Mutating a nanobody against a Woeseia oceani peptidase C39-like protein

Our target is the peptidase C39-like domain-containing protein from Woeseia oceani.

Here is the target sequence: MTLNDATNFIKEPYMTVTIQPDIQMQELRSVPQGALIQYGTRYGFRVPDGNDSAGRCGMALYSPDCDLFEIVFGSIRESALSFAACAVVLDIDLSAPAMRISTVAPPKASLYMAHGRPMFVVTYTDDEDFCLLDVTNGDIMAPDYNPTWSFPKWRICIEDKSGKMTPLIERVTAE

And here is the starting nanobody, numbered sequentially along its chain: EVQLVESGGGVVQPGGSLRLSCVASRISSGLGSVAWYRQTPGNQRDWLATISSRGEPYYADSVKGRFTVSRDNAKNTVYLQMNSLRPEDTALYYCRDFVYGYWGQGTLVTVSS

Predicted starting complex, target first:
């Protein structure tokens, strides 16, 4: 007996069902670092897990009301929509000109070129300090105190196999 | 909880070299991104270098070319190689694991004749 028995499936005689296989509900512990996710009503990125053995799963979530990203830890039993199999595009809108700054500012959702890489400032819930999220890989890093560039207007999109762009995060204009 | 321990500090003459180590204990998943800082009395900590979890190094302009950060993941250790040391490098040197947010206790480097 083979696993590929020719009689092992039956097709329905009607409509074609289209499935979006690259967007999945996954347990947080199974979502790779750097992946774009939706957790509850907020979008963000999987980041390194918390510092204990309790299985807390790290996320950097965008909070448009506060104009910031913040570190949030979830339990291993929680799930999120995962865009890990999607092509994720960071789209910088230069209609709002880039700004030269003397150092990375306290938490605001501008995109920064810190350490020569595209980064968001992220706050810890229990810490007055901030850190940097490397958008390309999900690393959490020390602030870059060298002068850098800030890009105030951006969006994060996914691109499907047909090339269609769907924006998931657009920065709320901050003042 | 995770404990970070710096070592390798000491007294060295100007122009000399030292290699600092930052070792994590009680860590189950390894070190994340690690940064080195230094501090003199009465001043804020100065950032010196960061090494990402993937081994990519970044440096403050003030130490670029003289200091090299590296990691050995099998030993849960991050190193700071300091060359061409100057009296103004005299400080207490700290490492910090940025995923966990902890500071070590520091190791003292003194550059003097």
């Amino acid at each position: 007996m083979t696993l590929n028995d020719a009689t092992n499936f039956i097709k329905e005689p009607y409509m074609t069902v289209t499935i979006q296989p690259d967007i999945q509900m996954q347990e947080l512990r199974s979502v790779p670092q750097g992946a774009l996710i939706q957790y509850g009503t907020r979008y963000g990125f999987r980041v390194p897990d918390g510092n204990d053995s309790a299985g807390r799963c790290g996320m950097a979530l965008y909070s448009p009301d506060c104009d910031l990203f913040e570190i949030v830890f979830g339990s291993i039993r929680e799930s999120a929509l995962s865009f890990a199999a999607c092509a994720v595009v960071l789209d910088i809108d230069l209609s709002a000109p880039a700004m030269r700054i003397s150092t990375v500012a306290p938490p605001k959702a501008s995109l920064y070129m810190a350490h020569g890489r595209p980064m968001f400032v992220v706050t810890y819930t229990d810490d007055e300090d901030f850190c940097l999220l490397d958008v390309t890989n999900g690393d959490i890093m020390a602030p870059d105190y060298n002068p850098t560039w800030s890009f105030p207007k951006w969006r994060i999109c996914i691109e499907d196999k047909s090339g269609k762009m769907t924006p998931l995060i657009e920065r709320v204009t901050a003042e | 909880e995770v404990q970070l321990v710096e070592s390798g500090g000491g007294v060295v003459q100007p122009g000399g070299s030292l290699r600092l180590s930052c070792v994590a204990s009680r860590i189950s998943s390894g070190l994340g991104s690690v940064a080195w800082y230094r501090q003199t009395p009465g001043n804020q900590r100065d950032w010196l270098a960061t090494i990402s979890s993937r081994g990519e190094p970044y440096y403050a302009d003030s130490v670029k070319g003289r200091f090299t950060v590296s990691r050995d993941n099998a030993k849960n250790t991050v190193y700071l190689q300091m060359n061409s040391l100057r009296p103004e490098d005299t400080a207490l040197y700290y490492c910090r694991d940025f995923v966990y947010g902890y500071w070590g206790q520091g190791t003292l480097v003194t550059v003097s004749s």

The structures are computed rather than measured, so take every effect on binding as a prediction.

If we make Y58->Q, in CDR2, the nanobody is predicted to bind the target worse. The tyrosine rests against target H115, R117 and M141. Glutamine keeps H115 and M141 but loses R117, and a new hydrogen bond from binder Y100 to the target's G50 backbone apparently does not compensate. The starting design remains our parent, the best so far, on which we build the next design.

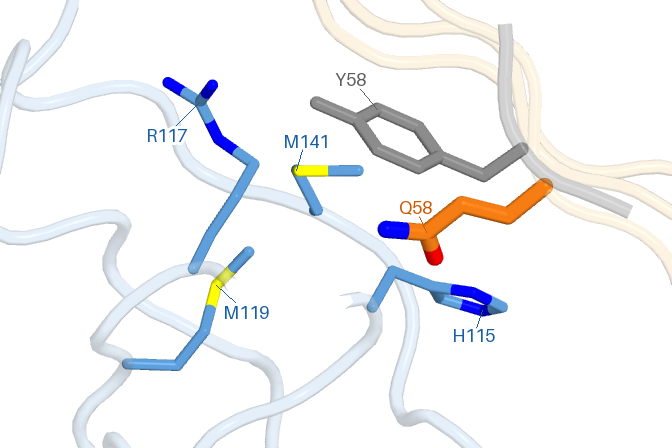
Y58->Q, with the old side chain in gray, the new one in orange, and target H115, R117, M119 and M141 in blue. Each close-up shows one of several predicted models, with close polar atoms joined by dashes; a bond that most other predictions lack is treated as absent in the text.

Swap in Y58->R/F98->Y/V99->L and we end up with a far weaker predicted binder. In the parent's CDR3, F98 sits among target C131, M141, A142 and P143, while V99 meets target P48. A hydroxyl may suit that nonpolar patch poorly, and arginine at 58 may repel target R117. But this design cannot be placed reliably on the target, so these are guesses.

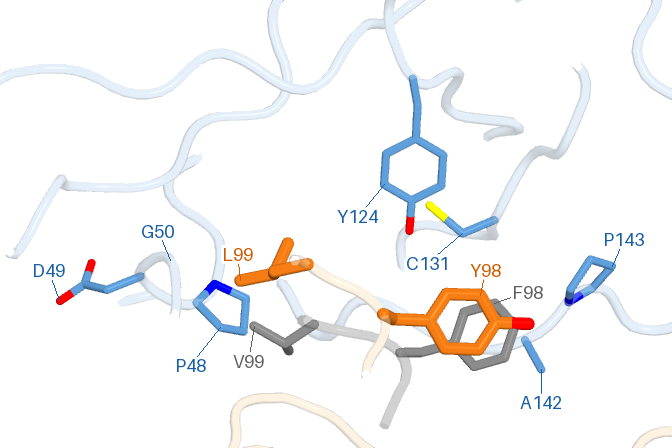
F98->Y/V99->L, with target P48, Y124, C131, A142 and P143.

T50->F, in CDR2, leaves the nanobody a far weaker binder in the prediction. The threonine only grazes target M141 and A142, and with phenylalanine no dependable complex emerges. Probably there is too little room for a ring.

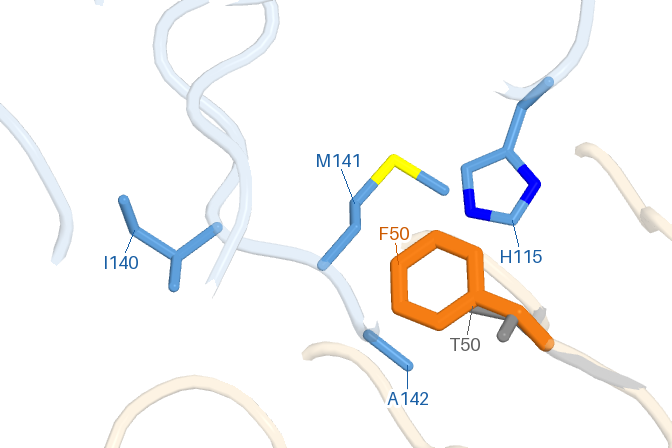
T50->F laid onto the parent's pose, with target H115, I140, M141 and A142.

If we make F98->D, we can expect far worse binding. The parent's F98 offers a ring to the nonpolar patch and a backbone hydrogen bond to target Y124. The aspartate design finds no convincing placement, plausibly because burying a charge beside target C131 and M141 is costly.

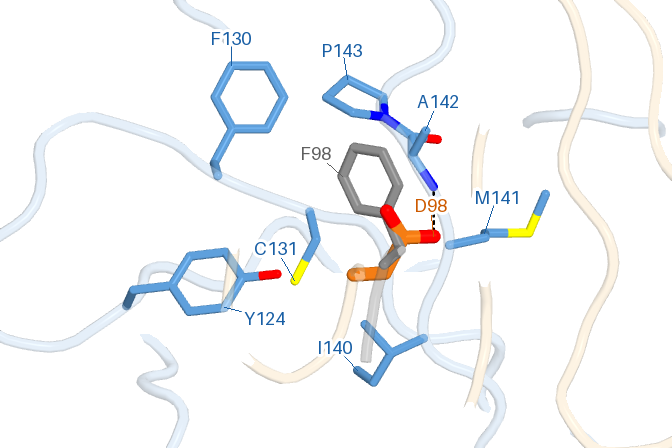
F98->D, with target Y124, C131, M141, A142 and P143.

Swap in Y58->I and predicted binding ends up weaker. Like glutamine, isoleucine keeps target H115 and M141 and loses R117; binder W47 also lets go of target H115. A polar and a nonpolar replacement both fall short, which suggests that the tyrosine's reach or flat ring matters in this parent.

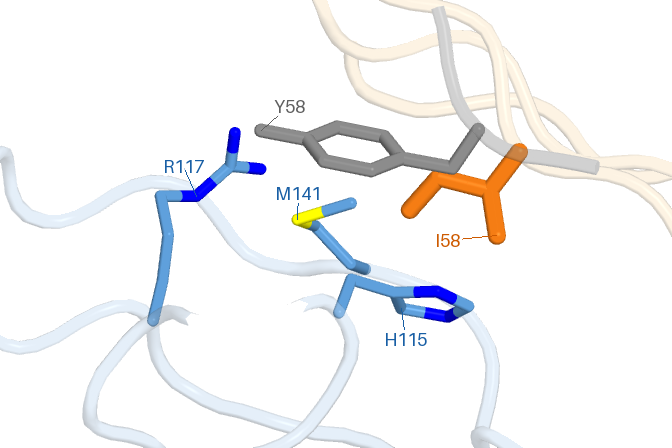
Y58->I, with target H115, R117 and M141.

E56->S/Y58->F/Y100->R leaves us with far weaker predicted binding. In the parent, E56 has no lasting partner, Y58 meets target H115, R117 and M141, and Y100 lies against target G50 and N51. With three mutations and no trustworthy arrangement of the new complex, we cannot assign the blame.

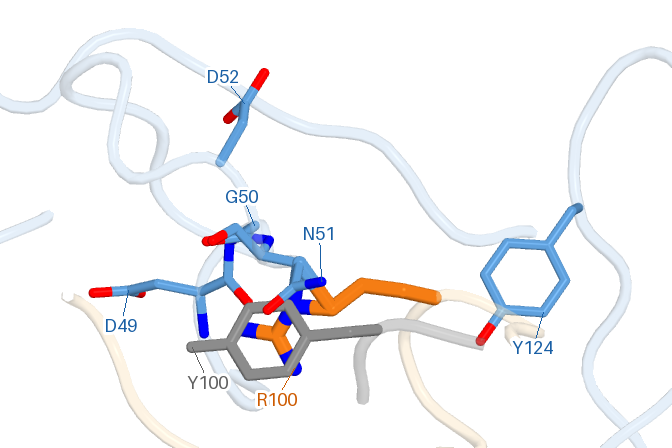
Y100->R, with target D49, G50, N51 and D52.

If we make R26->E/S28->G/F98->L, the nanobody is predicted to bind better. In CDR1, position 26 has no steady contact before or after, while G28 now brushes target N51, D52 and S53. L98 keeps the backbone hydrogen bond to target Y124 and the contacts with M141 and A142, trading C131 and P143 for I140.

The whole nanobody shifts, too. Its S33 moves from target M141 to I140, its W47 gains target A142 and loses Y145, its S52 gains a hydrogen bond to target D139, and its R96 loses a salt bridge to target D127. Leucine may fit the nonpolar surface more comfortably, but no design tests it alone. We carry all three mutations forward as the new parent.

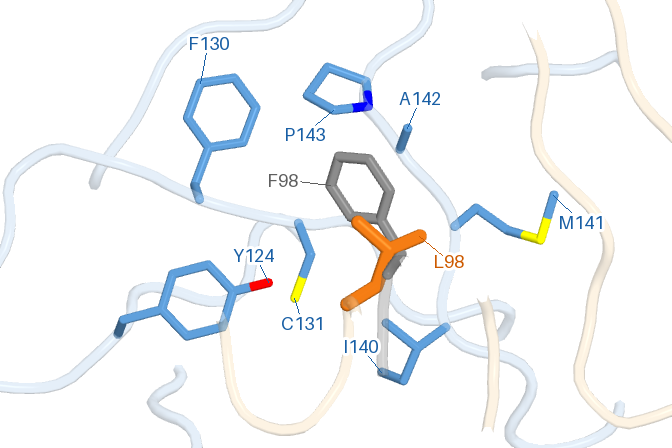
F98->L, with target Y124, C131, I140, M141, A142 and P143.

Swap in G32->T and the nanobody ends up a stronger predicted binder. Glycine has no steady contact here in CDR1, whereas threonine settles against target P48 and D49, and binder V99 picks up target V47. A small branched side chain seems to fill unused space and may also steady the loop. This design becomes the parent.

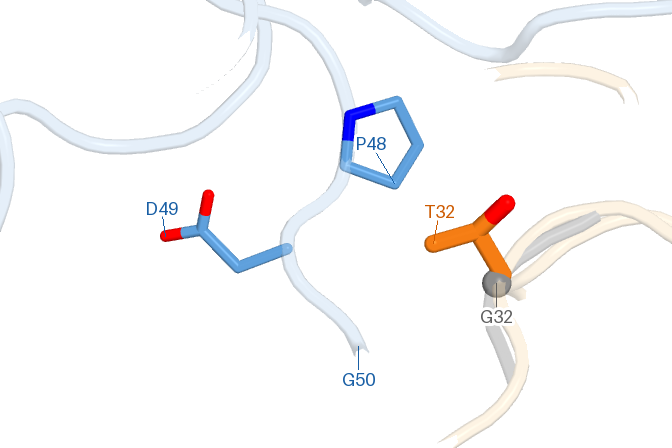
G32->T, with target P48, D49 and G50.

G30->L/R54->T/Y100->R leaves the modelled binding weaker. L30 leans on target G50, and R100 keeps target F73 while exchanging N51 for a salt bridge with D52. In CDR2, T54 gives up the arginine's salt bridge to target D139 and its hydrogen bond to the N137 backbone. We cannot separate these effects, but a new salt bridge clearly does not guarantee a gain.

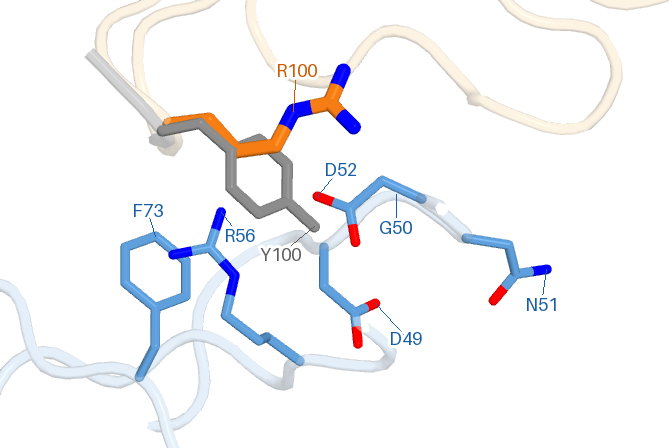
Y100->R, with target N51, D52, R56 and F73.

If we make G30->S/T32->G/R54->N, binding is expected to be far worse. S30 forms backbone hydrogen bonds with target G50 and N51, but G32 only skims the target loop, binder V99 loses target V47, and N54 hardly reaches target N137 and D139. Undoing the helpful threonine probably explains part of the drop.

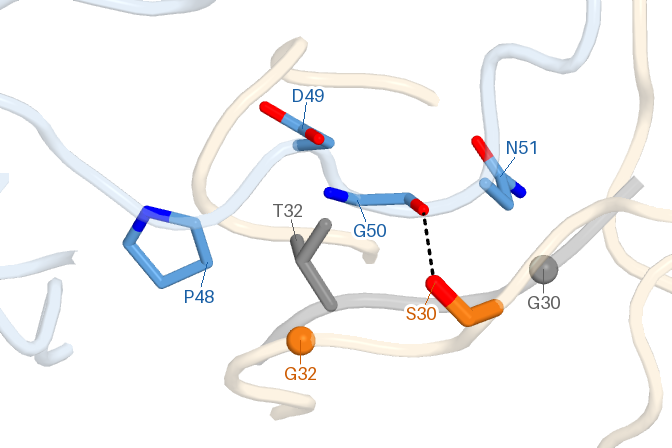
G30->S/T32->G, with target P48, D49, G50 and N51.

Swap in G30->S alone and the design is predicted to bind much like the parent. A glancing contact becomes a hydrogen bond to the target's N51 backbone, perhaps merely replacing a bond to water. That points to the other two mutations as the trouble in the previous design. We keep G30.

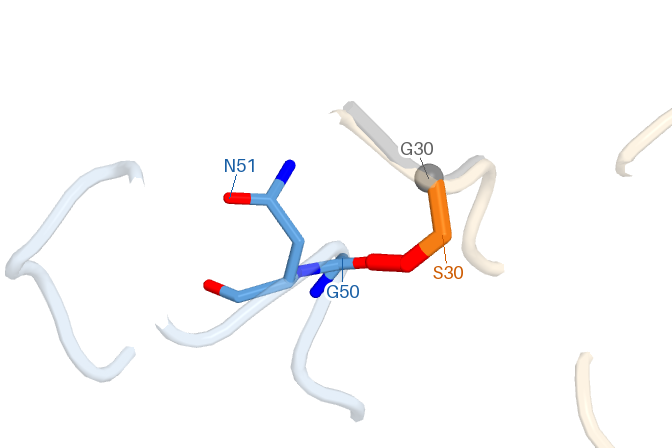
G30->S, with target G50 and N51.

Y100->V leaves the nanobody a weaker binder, as computed. Valine still meets target F73 but contacts G50 in place of N51. Binder V99 also loses target V47, and binder E56 comes near the like charge of target D139. The larger ring may span N51 and F73 in a way that keeps its neighbours seated.

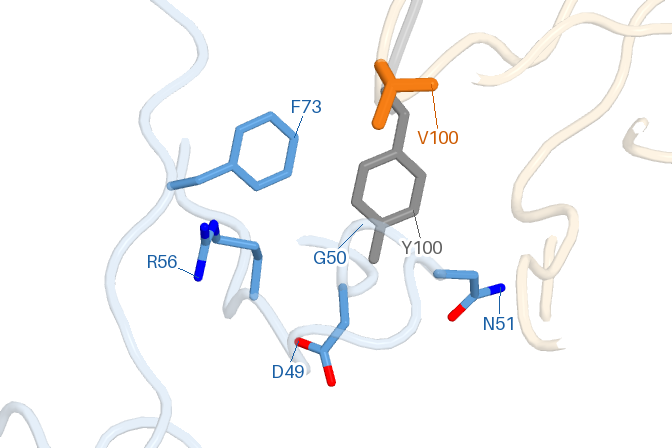
Y100->V, with target G50, N51, R56 and F73.

If we make G28->L/L31->A/S33->N, the prediction is worse binding. L28 lies against target N51, D52 and S53, A31 stays marginal, and N33 preserves the hydrogen bond to the target's I140 backbone. Binder D97, V99 and Y100 even gain contacts along target G50 to D52. However, binder T32 loses target P48 and binder V99 loses target V47, and those nonpolar contacts may be worth more.

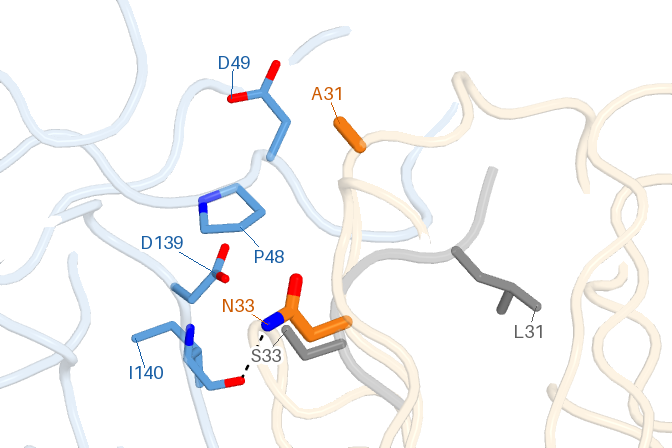
L31->A/S33->N, with target P48, D49, D139 and I140.

Swap in S53->T, in CDR2, and modelled binding ends up about the same. Both side chains hydrogen-bond to target Q33 and rest on P48, so the extra methyl seems to add little. Binder E56 again approaches target D139, here without an evident net cost. The parent keeps its serine.

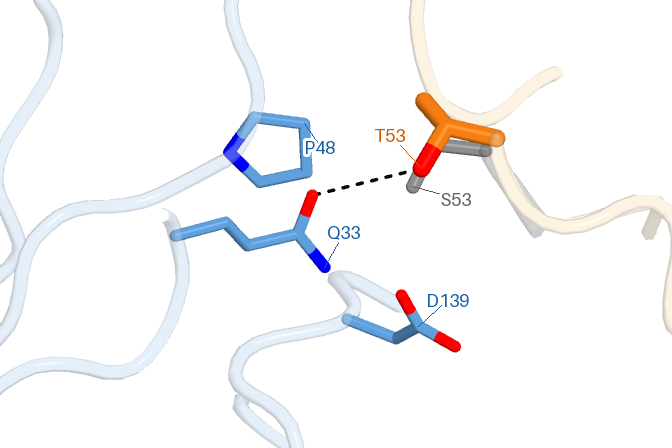
S53->T, with target Q33, P48 and D139.

S29->T/G30->K/V99->L leaves us a weaker predicted binder. T29 makes firmer contact with target N51, which K30 only brushes. The parent's V99 nestles among target V47, P48, F73 and I140; leucine keeps P48 and F73 and reaches I71, but loses V47 and I140. Valine's compact shape may fit better, although the CDR1 mutations could contribute.

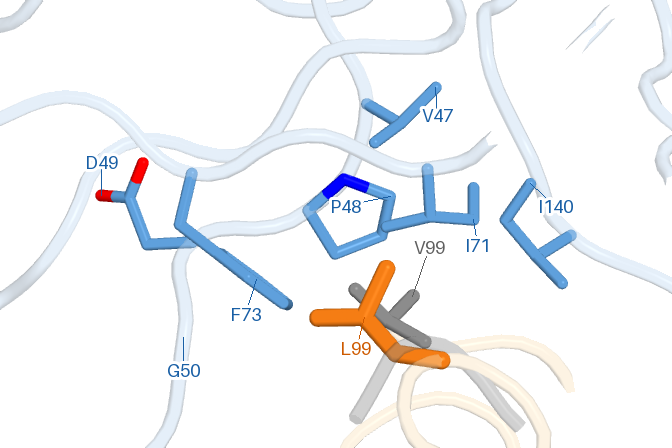
V99->L, with target V47, P48, I71, F73 and I140.

If we make G30->P/S52->R/L98->Y, the nanobody is predicted to bind far worse, and its position on the target becomes uncertain. Proline could distort CDR1, arginine could crowd the spot where S52 meets target D139, and tyrosine could disturb the leucine's seat on target I140, M141 and A142. Both designs with Y98 fare badly, though neither isolates it.

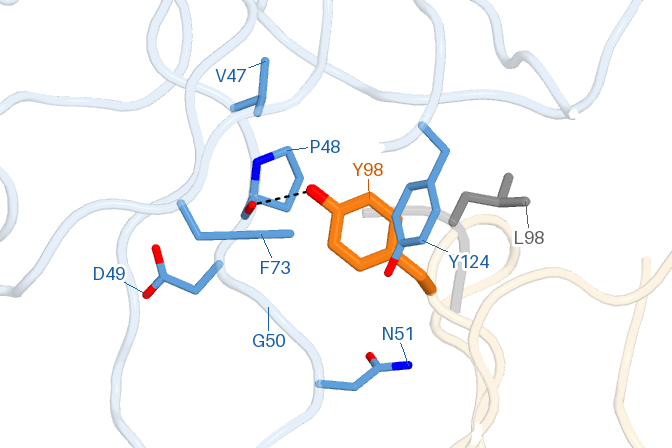
L98->Y, with target V47, P48, F73 and Y124.

Swap in E26->T/G28->Y/T32->H and expected binding ends up far weaker. T26 loses a faint contact with target S53, which Y28 only grazes. H32 keeps target P48 and D49, adds G50, and hydrogen-bonds to the D49 and G50 backbones. These contacts do not explain the loss.

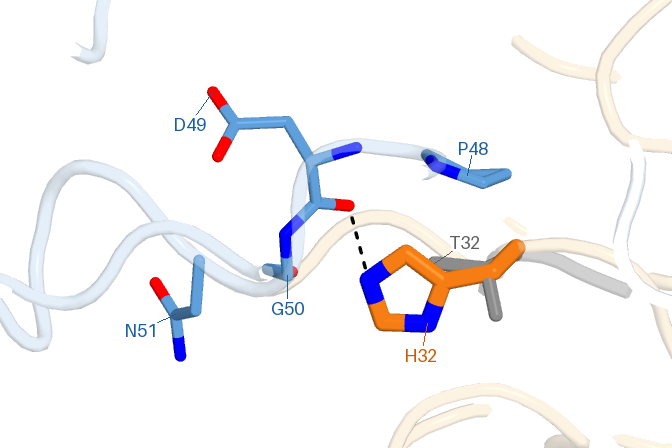
T32->H, with target P48, D49, G50 and N51.

R54->M leaves the nanobody an about equally good binder in the prediction. Methionine gives up the salt bridge to target D139 and the hydrogen bond to the N137 backbone, and merely skims Q33 and D139. Those polar bonds therefore look dispensable, and their loss alone is unlikely to explain the earlier designs with T54 or N54. The parent stays as it is.

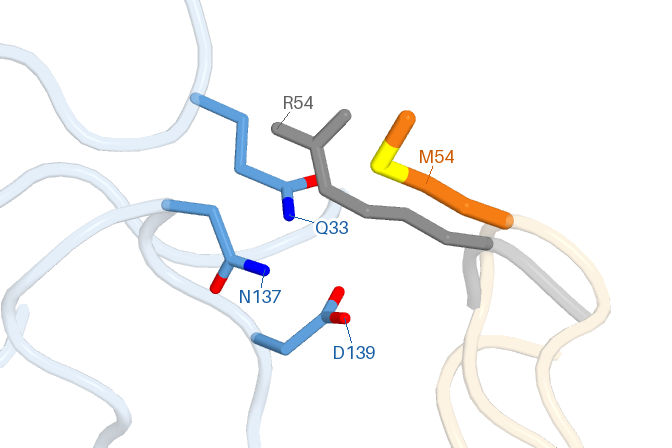
R54->M, with target Q33, N137 and D139.

Our best design overall, then, is R26->E/S28->G/G32->T/F98->L. It is predicted to bind far better than the start, with moderate confidence in the modelled interface.

Here is its sequence: EVQLVESGGGVVQPGGSLRLSCVASEIGSGLTSVAWYRQTPGNQRDWLATISSRGEPYYADSVKGRFTVSRDNAKNTVYLQMNSLRPEDTALYYCRDLVYGYWGQGTLVTVSS

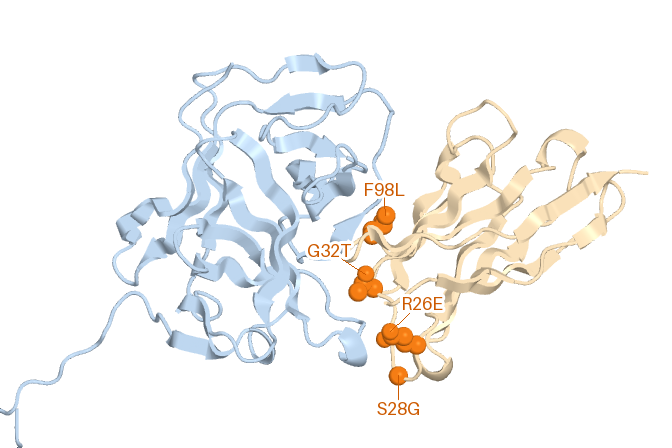
The whole final complex, with the target in pale blue, the binder in pale orange and the side chains that differ from the start as orange spheres.

So what does this target want? The predictions favor a well-fitted nonpolar CDR3, with L98 on target I140, M141 and A142, V99 among target V47, P48, F73 and I140, and an aromatic Y100 across target N51 and F73. They also favor a small branched T32 against target P48 and D49, the one gain we can trace to a single mutation.

Around that core, the favored design keeps a small T50 and an aromatic Y58 beside target M141. Its S33 hydrogen-bonds to the target's I140 backbone and its R96 pairs with target D129, though neither is tested alone. Binder position 53 takes either serine or threonine, and 54 takes methionine as readily as arginine.

The predictions argue against a negative charge at binder position 98, a bulky ring at 50, and smaller nonaromatic residues at 58 or 100, and less certainly against tyrosine at 98 or leucine at 99. Extra hydrogen bonds to the target's D49 to D52 stretch repeatedly come without a predicted gain, so they look like a poor exchange for a close nonpolar fit.